A minibinder against a SWIM-type domain-containing protein from Herpetosiphon

The surface that the binder covered on its target, a SWIM-type domain-containing protein from Herpetosiphon, had two main parts. One was a face of β-strands and adjoining loops, and the other was a helical region rich in leucine and valine, with arginines at its edge. The binder was a three-helix protein of 66 residues. All structures and binding effects described here were computed, and none was tested by experiment.

Target sequence: MEFPVVSETQIQAIAGAVNFEQGLEYFEQGMVEAVQAHGASVQASVGDRNNRHYLVSIQIHSVQQIAIQCTCPAQASEFCAHGVAVLLFLSYCAEQVLPATASKVTLDELEPSQLRTLLRDVAEQHPEVSSLVDERIERLGF

Starting binder sequence: SSFFSFSDLFKLIQRLREIAKEQGISPEEFDDIANALIDLWFEENGPRPNSAFYRFFREKRRRRRQ

This is the structural model for those sequences.
């Protein structure tokens, strides 16, 4: 493991009681999956009670330098309940963390044409849902 | 799969969120778009990253269409 263990107590102190309690519930219910790590970077999927999935990305450089990003709409704080659930997974289930597949493309600066190409490639691999993806792309206005 | 990593999917969703805000799409409406992309990715690339939890989670996903 290439990052320090963040204790449950530290996680609660950083995230606050509400986010911690919700994140603990997600973790205990087995909603954390696809946990992958490369270096100090961790990525995972977290389900919730509405059968939705959120992707979480965590950079852990030290117990004092933890950055969390999540795809959830309620990203009011950096330490959302989904991020808490992943940190708890790392604390209790480190042996189940898989090596991450290296990104083939640096996507830090996506242009609209590159984004459209990626969405089209995804849709072409799933022809049964391609019309749904195409409709969503049209609504985004590019 | 080999052309579109989990990290790529995450970055794609975050870029789409920024565009959606500029277009006046609500956070709830964007959440539907994001989840459709996530479901599509897992259907294609759903390896077994975690043993029992992954199988259980995949079965719940199959039943969420209601």
């Amino acid at each position: 493991m290439e990052f320090p263990v963040v204790s449950e107590t530290q996680i609660q102190a950083i995230a606050g009681a509400v986010n911690f309690e919700q994140g603990l519930e997600y973790f205990e219910q087995g909603m954390v999956e696809a946990v992958q790590a490369h270096g100090a970077s961790v990525q995972a999927s977290v389900g919730d009670r509405n059968n939705r999935h959120y992707l979480v990305s965590i950079q852990i450089h030290s117990v004092q330098q933890i950055a969390i990003q999540c795809t959830c709409p309620a990203q009011a704080s950096e330490f959302c309940a989904h991020g808490v659930a992943v940190l708890l997974f790392l604390s209790y289930c480190a042996e189940q963390v898989l090596p991450a597949t290296a990104s083939k493309v640096t996507l830090d600066e996506l242009e609209p044409s590159q984004l459209r190409t990626l969405l089209r490639d995804v849709a072409e691999q799933h022809p049964e849902v391609s019309s749904l993806v195409d409709e969503r792309i049209e609504r985004l206005g590019f | 799969s080999s052309f579109f990593s989990f990290s790529d999917l995450f970055k794609l969703i975050q870029r789409l969120r920024e565009i959606a805000k500029e277009q006046g799409i609500s956070p709830e409406e964007f959440d539907d778009i994001a989840n459709a992309l996530i479901d599509l990715w897992f259907e294609e690339n759903g390896p077994r990253p975690n043993s029992a939890f992954y199988r259980f989670f995949r079965e719940k996903r199959r039943r969420r269409r209601q």

Each mutant was made from the best design so far, called the template, and compared with it. The first, with arginine in place of Ser7 and glutamate in place of Asp31, was predicted to bind worse. In helix 1, the backbone of Ser7 had hydrogen-bonded to target Gln43. In helix 2, Asp31 had formed a salt bridge with target Arg52 and a hydrogen bond with target Tyr54. The longer side chains may have fitted poorly, but the mutant could not be placed reliably on the target, so its contacts were unknown.

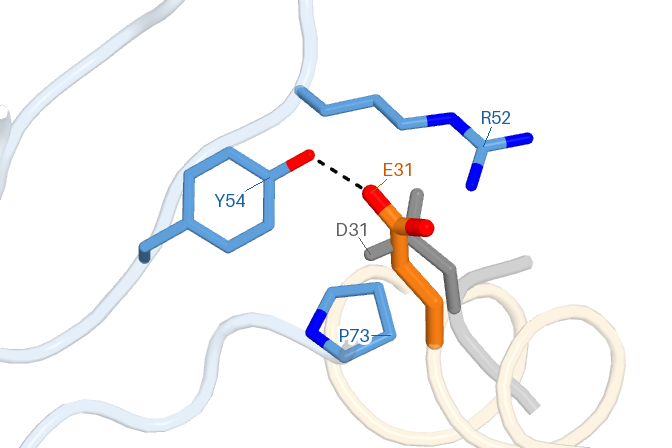
Glutamate in place of Asp31 near target Arg52, Tyr54 and Pro73, with the old side chain gray, the new one orange and the target's residues blue. In every panel, a dashed line is a polar contact in that particular model; the description keeps to bonds found in a majority of the models.

Leucine in place of Phe10, alanine in place of Ile13 and asparagine in place of Arg15 had a strongly negative predicted effect. All three lay in helix 1. Phe10 had spread across target Leu55, Ser57, Gln69, Cys70 and Thr71, Ile13 had rested on target Thr71, and Arg15 had grazed target Leu110. No dependable complex emerged. Smaller side chains probably left the strand face poorly covered, although the loss of arginine could also have contributed.

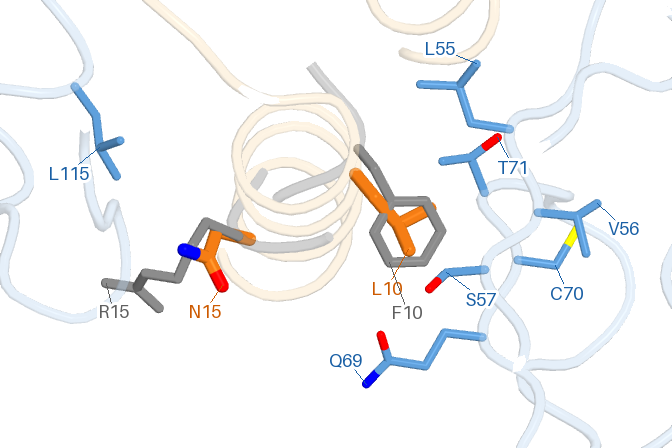
Leucine in place of Phe10 and asparagine in place of Arg15, with target Leu55, Ser57, Gln69, Thr71 and Leu115.

With tryptophan in place of Asp39, the binder was less likely to bind, by the model. This helix 2 aspartate had only brushed target His53, and the mutant's position on the target was uncertain. The bulky indole may have lacked room, but the contacts did not explain the result.

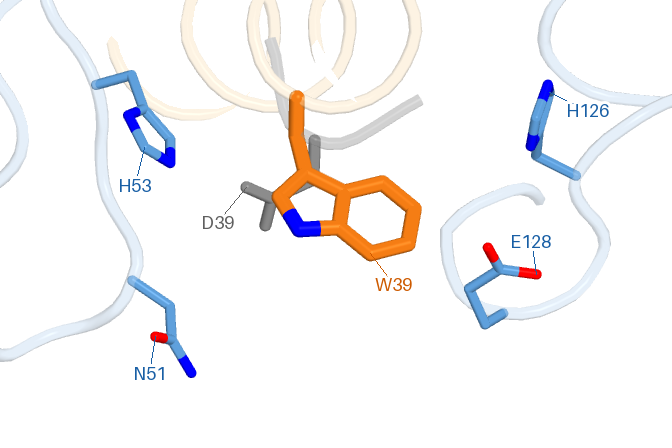
Tryptophan in place of Asp39, with target Asn51, His53, His126 and Glu128.

A mutant carrying serine in place of Asp8, glutamate in place of Lys11 and lysine in place of Asp32 was predicted to bind worse. In the template, Asp8 hydrogen-bonded to target Ser103, Lys11 lay against target Leu107, and Asp32 paired with target Arg52. The new contacts could not be assigned with confidence. Lysine at position 32 would presumably have turned an attraction into a repulsion, though its share of the loss was not isolated.

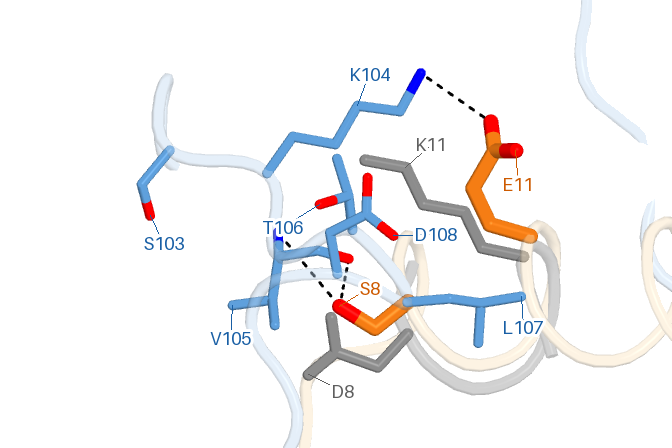
Serine in place of Asp8 and glutamate in place of Lys11, beside the target loop from Ser103 to Asp108.

For glycine in place of Ser5, alanine in place of Leu40 and proline in place of Glu44, the predicted effect was negative. Ser5 had made only glancing contact, but Leu40 had packed against target Val122, His126 and Val129, and Glu44 had hydrogen-bonded to that histidine. The model found no convincing bound arrangement. Alanine offers little nonpolar surface and proline lacks the backbone NH that a helix uses, so the end of helix 2 may have lost both contact and shape.

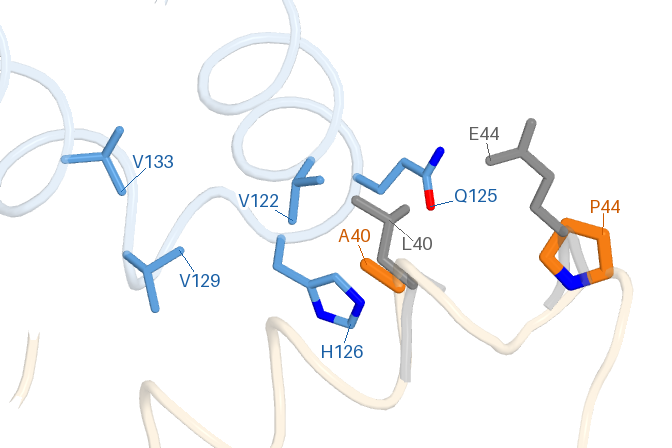
Alanine in place of Leu40 and proline in place of Glu44, with target Val122, His126 and Val129.

Leucine in place of Phe6, together with tyrosine in place of Phe30, had a positive predicted effect. Leu6 kept the phenylalanine's contacts with target Gln43, Ala44 and Leu55 while taking up less room. In helix 2, Phe30 had lacked a consistent partner, whereas Tyr30 lay against target Arg136 and Leu140 and hydrogen-bonded to the arginine's backbone. The added hydroxyl offered a plausible explanation, but either mutation could have been responsible. This mutant replaced the starting design as the template.

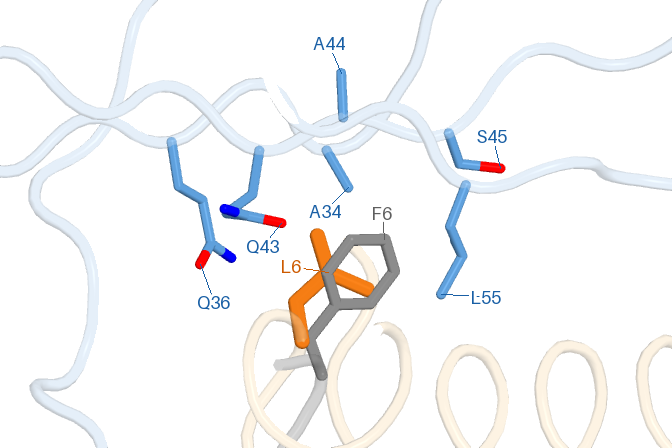
Leucine in place of Phe6, with target Gln36, Gln43, Ala44, Ser45 and Leu55.

Aspartate in place of Arg15, glutamate in place of Tyr30 and leucine in place of the binder's Tyr54 gave a mutant predicted to bind far worse. In this template, Arg15 hydrogen-bonded to the backbone of target Leu110 and lay against target Asp108, which an aspartate might repel. Binder Tyr54, in helix 3, touched target Phe27, Val32 and Phe89, among others. These interactions and those of Tyr30 were all put at risk together, and without a trustworthy model of the complex the cause remained open.

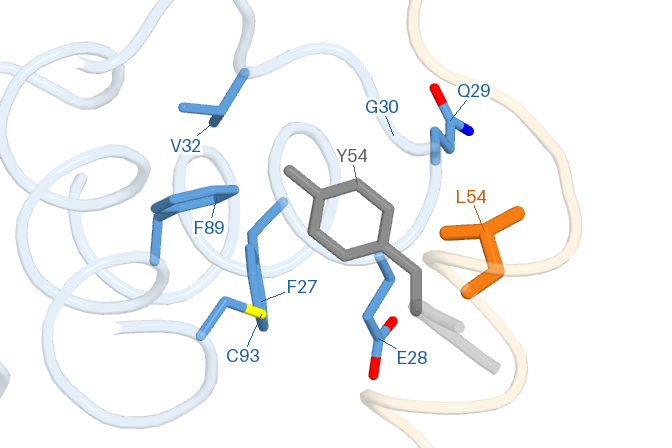
Leucine in place of binder Tyr54, with target Phe27, Gly30, Val32, Phe89 and Cys93.

Glutamine in place of Asn35 and alanine in place of Phe57 made the design more likely to bind, by the model. Gln35 retained the asparagine's contact with target Arg52 and its hydrogen bond to the backbone of target His53. It also packed against that histidine, perhaps owing to its extra methylene. In helix 3, Ala57 gave up the ring's packing on target Tyr92 and Cys93 and only skimmed the surface, so its contacts suggested no benefit. Both mutations entered the template.

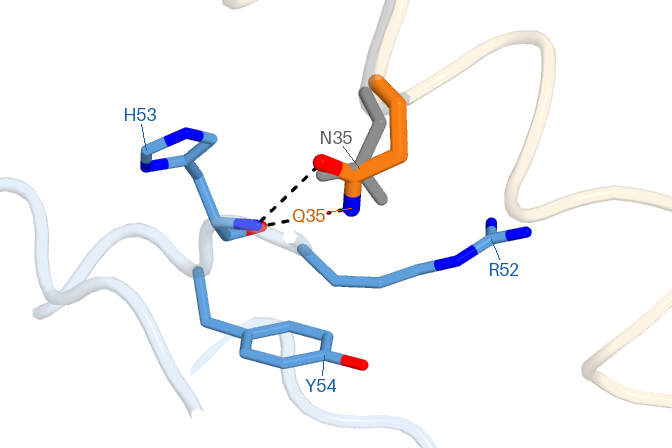
Glutamine in place of Asn35, with target Arg52, His53 and Tyr54.

With lysine in place of Arg17 as the sole mutation, the binder was predicted to bind better. Both residues reached from helix 1 to hydrogen-bond with the backbone of target Cys70 and Cys72. A compact ammonium group may have fitted among the loop's carbonyl oxygens more easily than a flat guanidinium, but the contacts themselves showed no gain. Lys17 was carried forward.

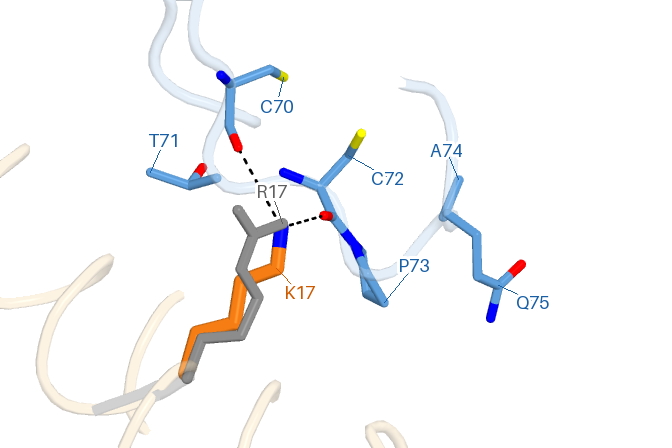
Lysine in place of Arg17, with target Cys70, Thr71, Cys72 and Pro73.

Arginine in place of Pro49 left predicted binding essentially unchanged. The proline, in the loop before helix 3, had rested against target Glu33, and the arginine formed a salt bridge with it. Ion pairs near solvent often barely repay the cost of shedding water and ordering a long side chain, which may have been the case here. The template kept its proline.

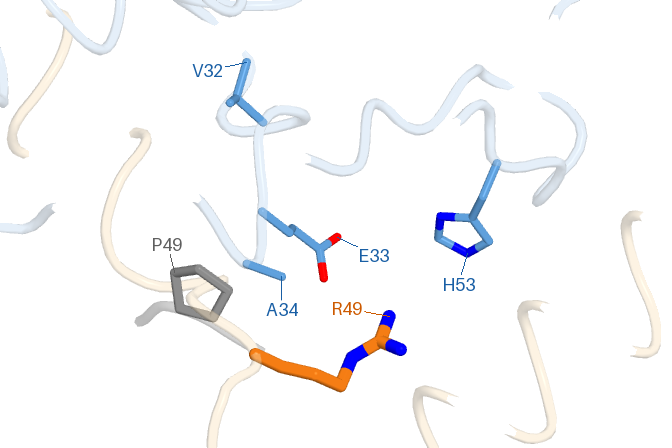
Arginine in place of Pro49, with target Val32, Glu33, Ala34 and His53.

For arginine in place of Lys11, leucine in place of Asp31 and glycine in place of Asn50, the predicted effect was positive. Arg11 lay on target Leu107 as the lysine had, and loop position 50 had no lasting contact before or after. Leu31 gave up the salt bridge to target Arg52, but packed against target Arg52, Tyr54 and Pro73 and hydrogen-bonded to the arginine through its own backbone. The two rings and the arginine's aliphatic stem plausibly suited a nonpolar partner, although leucine was never tried alone. All three mutations joined the template.

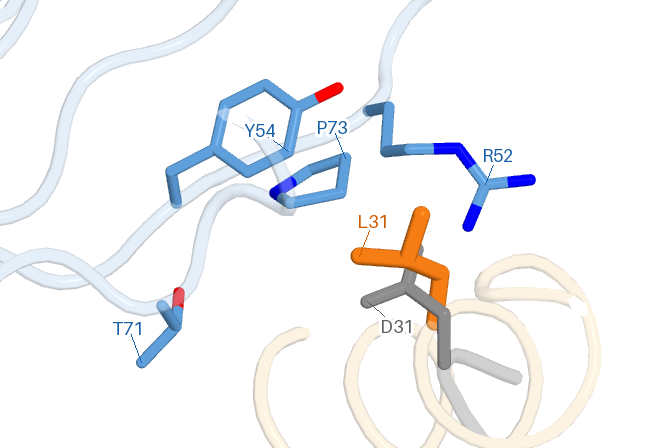
Leucine in place of Asp31, with target Arg52, Tyr54, Thr71 and Pro73.

Leucine in place of Arg15 made the design far less likely to bind, by the model. The arginine had packed against target Leu110 and Leu115 while hydrogen-bonding to the backbone of the former. Leucine touched target Leu107 instead, and the binder's N-terminus lost contacts with target Lys104 and Val105. Despite its nonpolar neighbors, the site appeared to need arginine's combination of a long stem and a hydrogen-bonding tip.

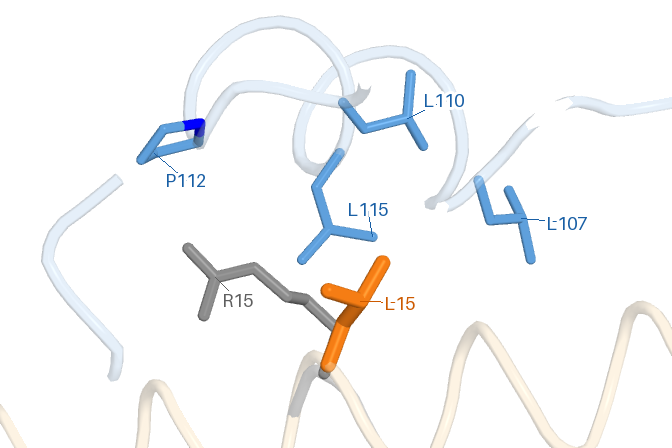
Leucine in place of Arg15, with target Leu107, Leu110, Pro112 and Leu115.

Methionine in place of Gln14 and serine in place of binder Tyr54 had a roughly neutral predicted effect, and neither was kept. Met14 preserved the contact with target Thr71 and extended to target Cys70. By this stage binder Tyr54 lay only against target Gln29, as did the serine, which suggested that the ring contributed little in this template.

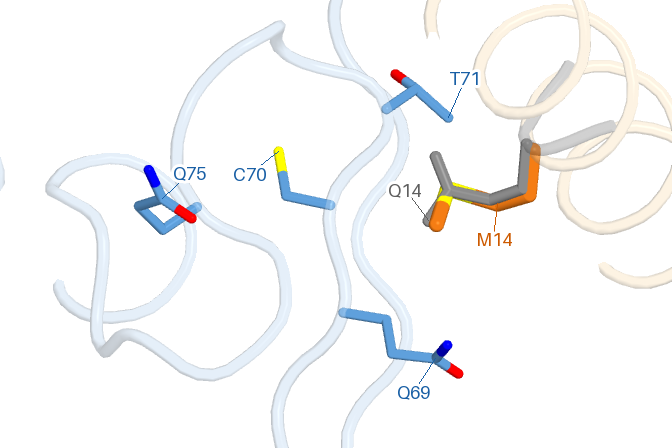
Methionine in place of Gln14, with target Gln69, Cys70, Thr71 and Gln75.

A mutant with glutamate in place of Arg11, arginine in place of Asp32 and serine in place of binder Tyr54 was predicted to bind far worse. Glu11 still lay on target Leu107, and Ser54 on target Gln29. Arg32, however, lost the aspartate's salt bridges to target Arg52 and Arg136 and scarcely reached target Val129. Since serine had just been tolerated, the charge reversals were the likelier cause. The contacts pointed to position 32, but an acid at 11, near target Asp108, could also have been unfavorable.

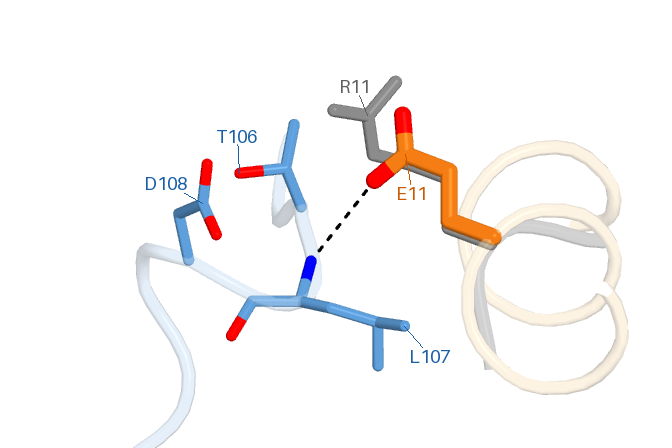
Glutamate in place of Arg11, with target Thr106, Leu107 and Asp108.

Combining arginine in place of Pro49 with serine in place of binder Tyr54 made no appreciable difference to predicted binding. Arg49 again added a salt bridge to target Glu33, and Ser54 maintained the contact with target Gln29. Both positions seemed tolerant of these residues, and the template stayed as it was.

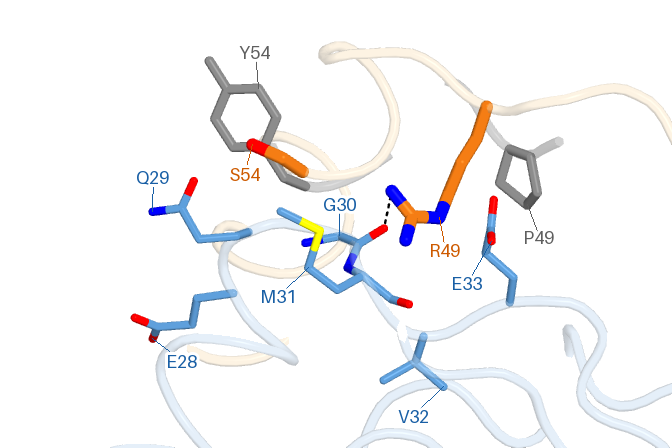
Arginine in place of Pro49 and serine in place of binder Tyr54, with the target segment from Glu28 to Glu33.

Leucine in place of Phe3 and asparagine in place of Ile13 had a strongly negative predicted effect. In the N-terminal loop, Phe3 had rested on target Val122 and made a backbone hydrogen bond to target Lys104, whereas Leu3 held no persistent contact. Ile13 had packed against target Leu55 and Thr71, which the polar Asn13 hardly met. Binder Phe4 also lost target Val105 and Leu118. Weakened nonpolar packing in either region could have accounted for the result, despite new hydrogen bonds from binder Ser7.

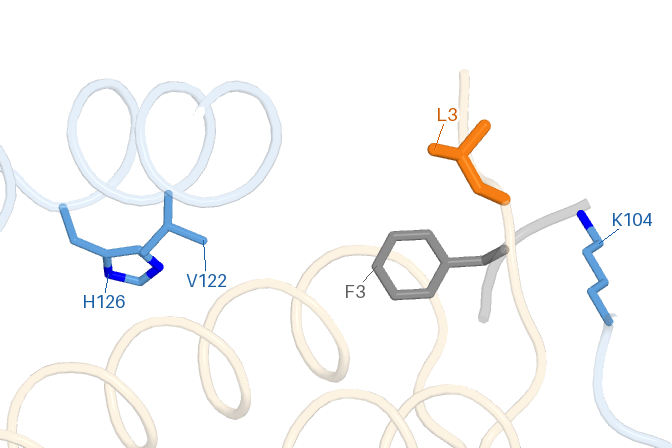
Leucine in place of Phe3, with target Lys104, Val122 and His126.

With phenylalanine in place of Leu6 and tyrosine in place of Arg15, the binder was predicted to bind worse. Phe6 kept most of the leucine's contacts but not that with target Gln36. Tyr15 packed against target Pro112, Leu115 and Arg116 and hydrogen-bonded to that arginine, while the bond to the backbone of target Leu110 disappeared. The binder's N-terminal hydrogen bonds to target Lys104 were also lost. The new contacts apparently did not make up for the old, though the two mutations could not be judged separately.

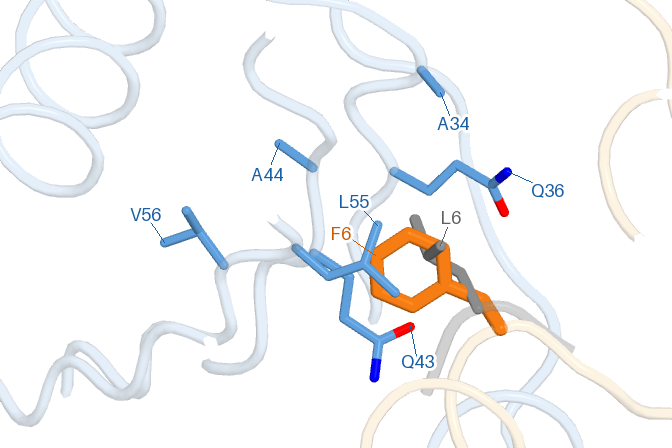
Phenylalanine in place of Leu6, with target Gln36, Gln43, Ala44 and Leu55.

The best design overall was therefore the template carrying Leu6, Arg11, Lys17, Tyr30, Leu31, Gln35, Gly50 and Ala57. It was predicted to bind far better than the starting design, and its interface was modeled with confidence.

Final binder sequence: SSFFSLSDLFRLIQRLKEIAKEQGISPEEYLDIAQALIDLWFEENGPRPGSAFYRFAREKRRRRRQ

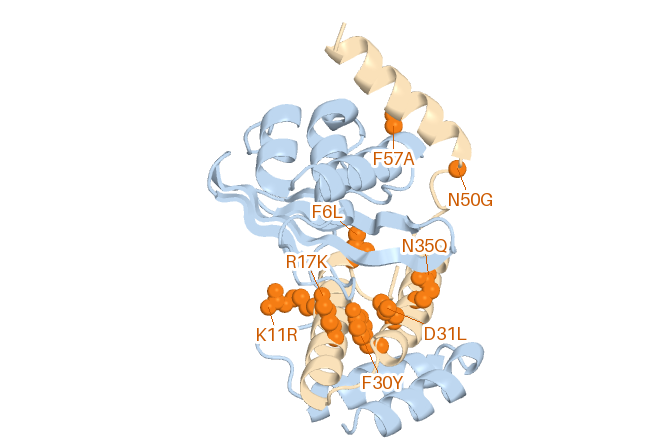
The whole final complex, with the target pale blue, the binder pale orange and the side chains that differ from the start as orange spheres.

Taken together, the predictions favored nonpolar coverage of both parts of the target. Binder Leu6, Phe10, Ile13 and Ile38 covered the strand face around target Leu55, while binder Phe3, Phe4, Leu12, Leu37 and Leu40 met the helical region. They also favored basic side chains able to reach the target's backbone, namely arginine at binder position 15 for target Leu110 and lysine at 17 for target Cys70 and Cys72. Single mutations supported both choices.

In helix 2, the favored pattern was tyrosine at 30, which in the final model hydrogen-bonded to the backbone of target Thr71, leucine at 31, an acid at 32 between target Arg52 and Arg136, and glutamine at 35 against target His53. That pattern rested on mutations made in groups. The predictions argued against replacing Arg15 or putting tryptophan at 39 and, less directly, against shrinking the side chains at 3, 10, 13 and 40, reversing the charges at 11 and 32, or placing proline at 44. An added salt bridge from position 49 brought no predicted gain.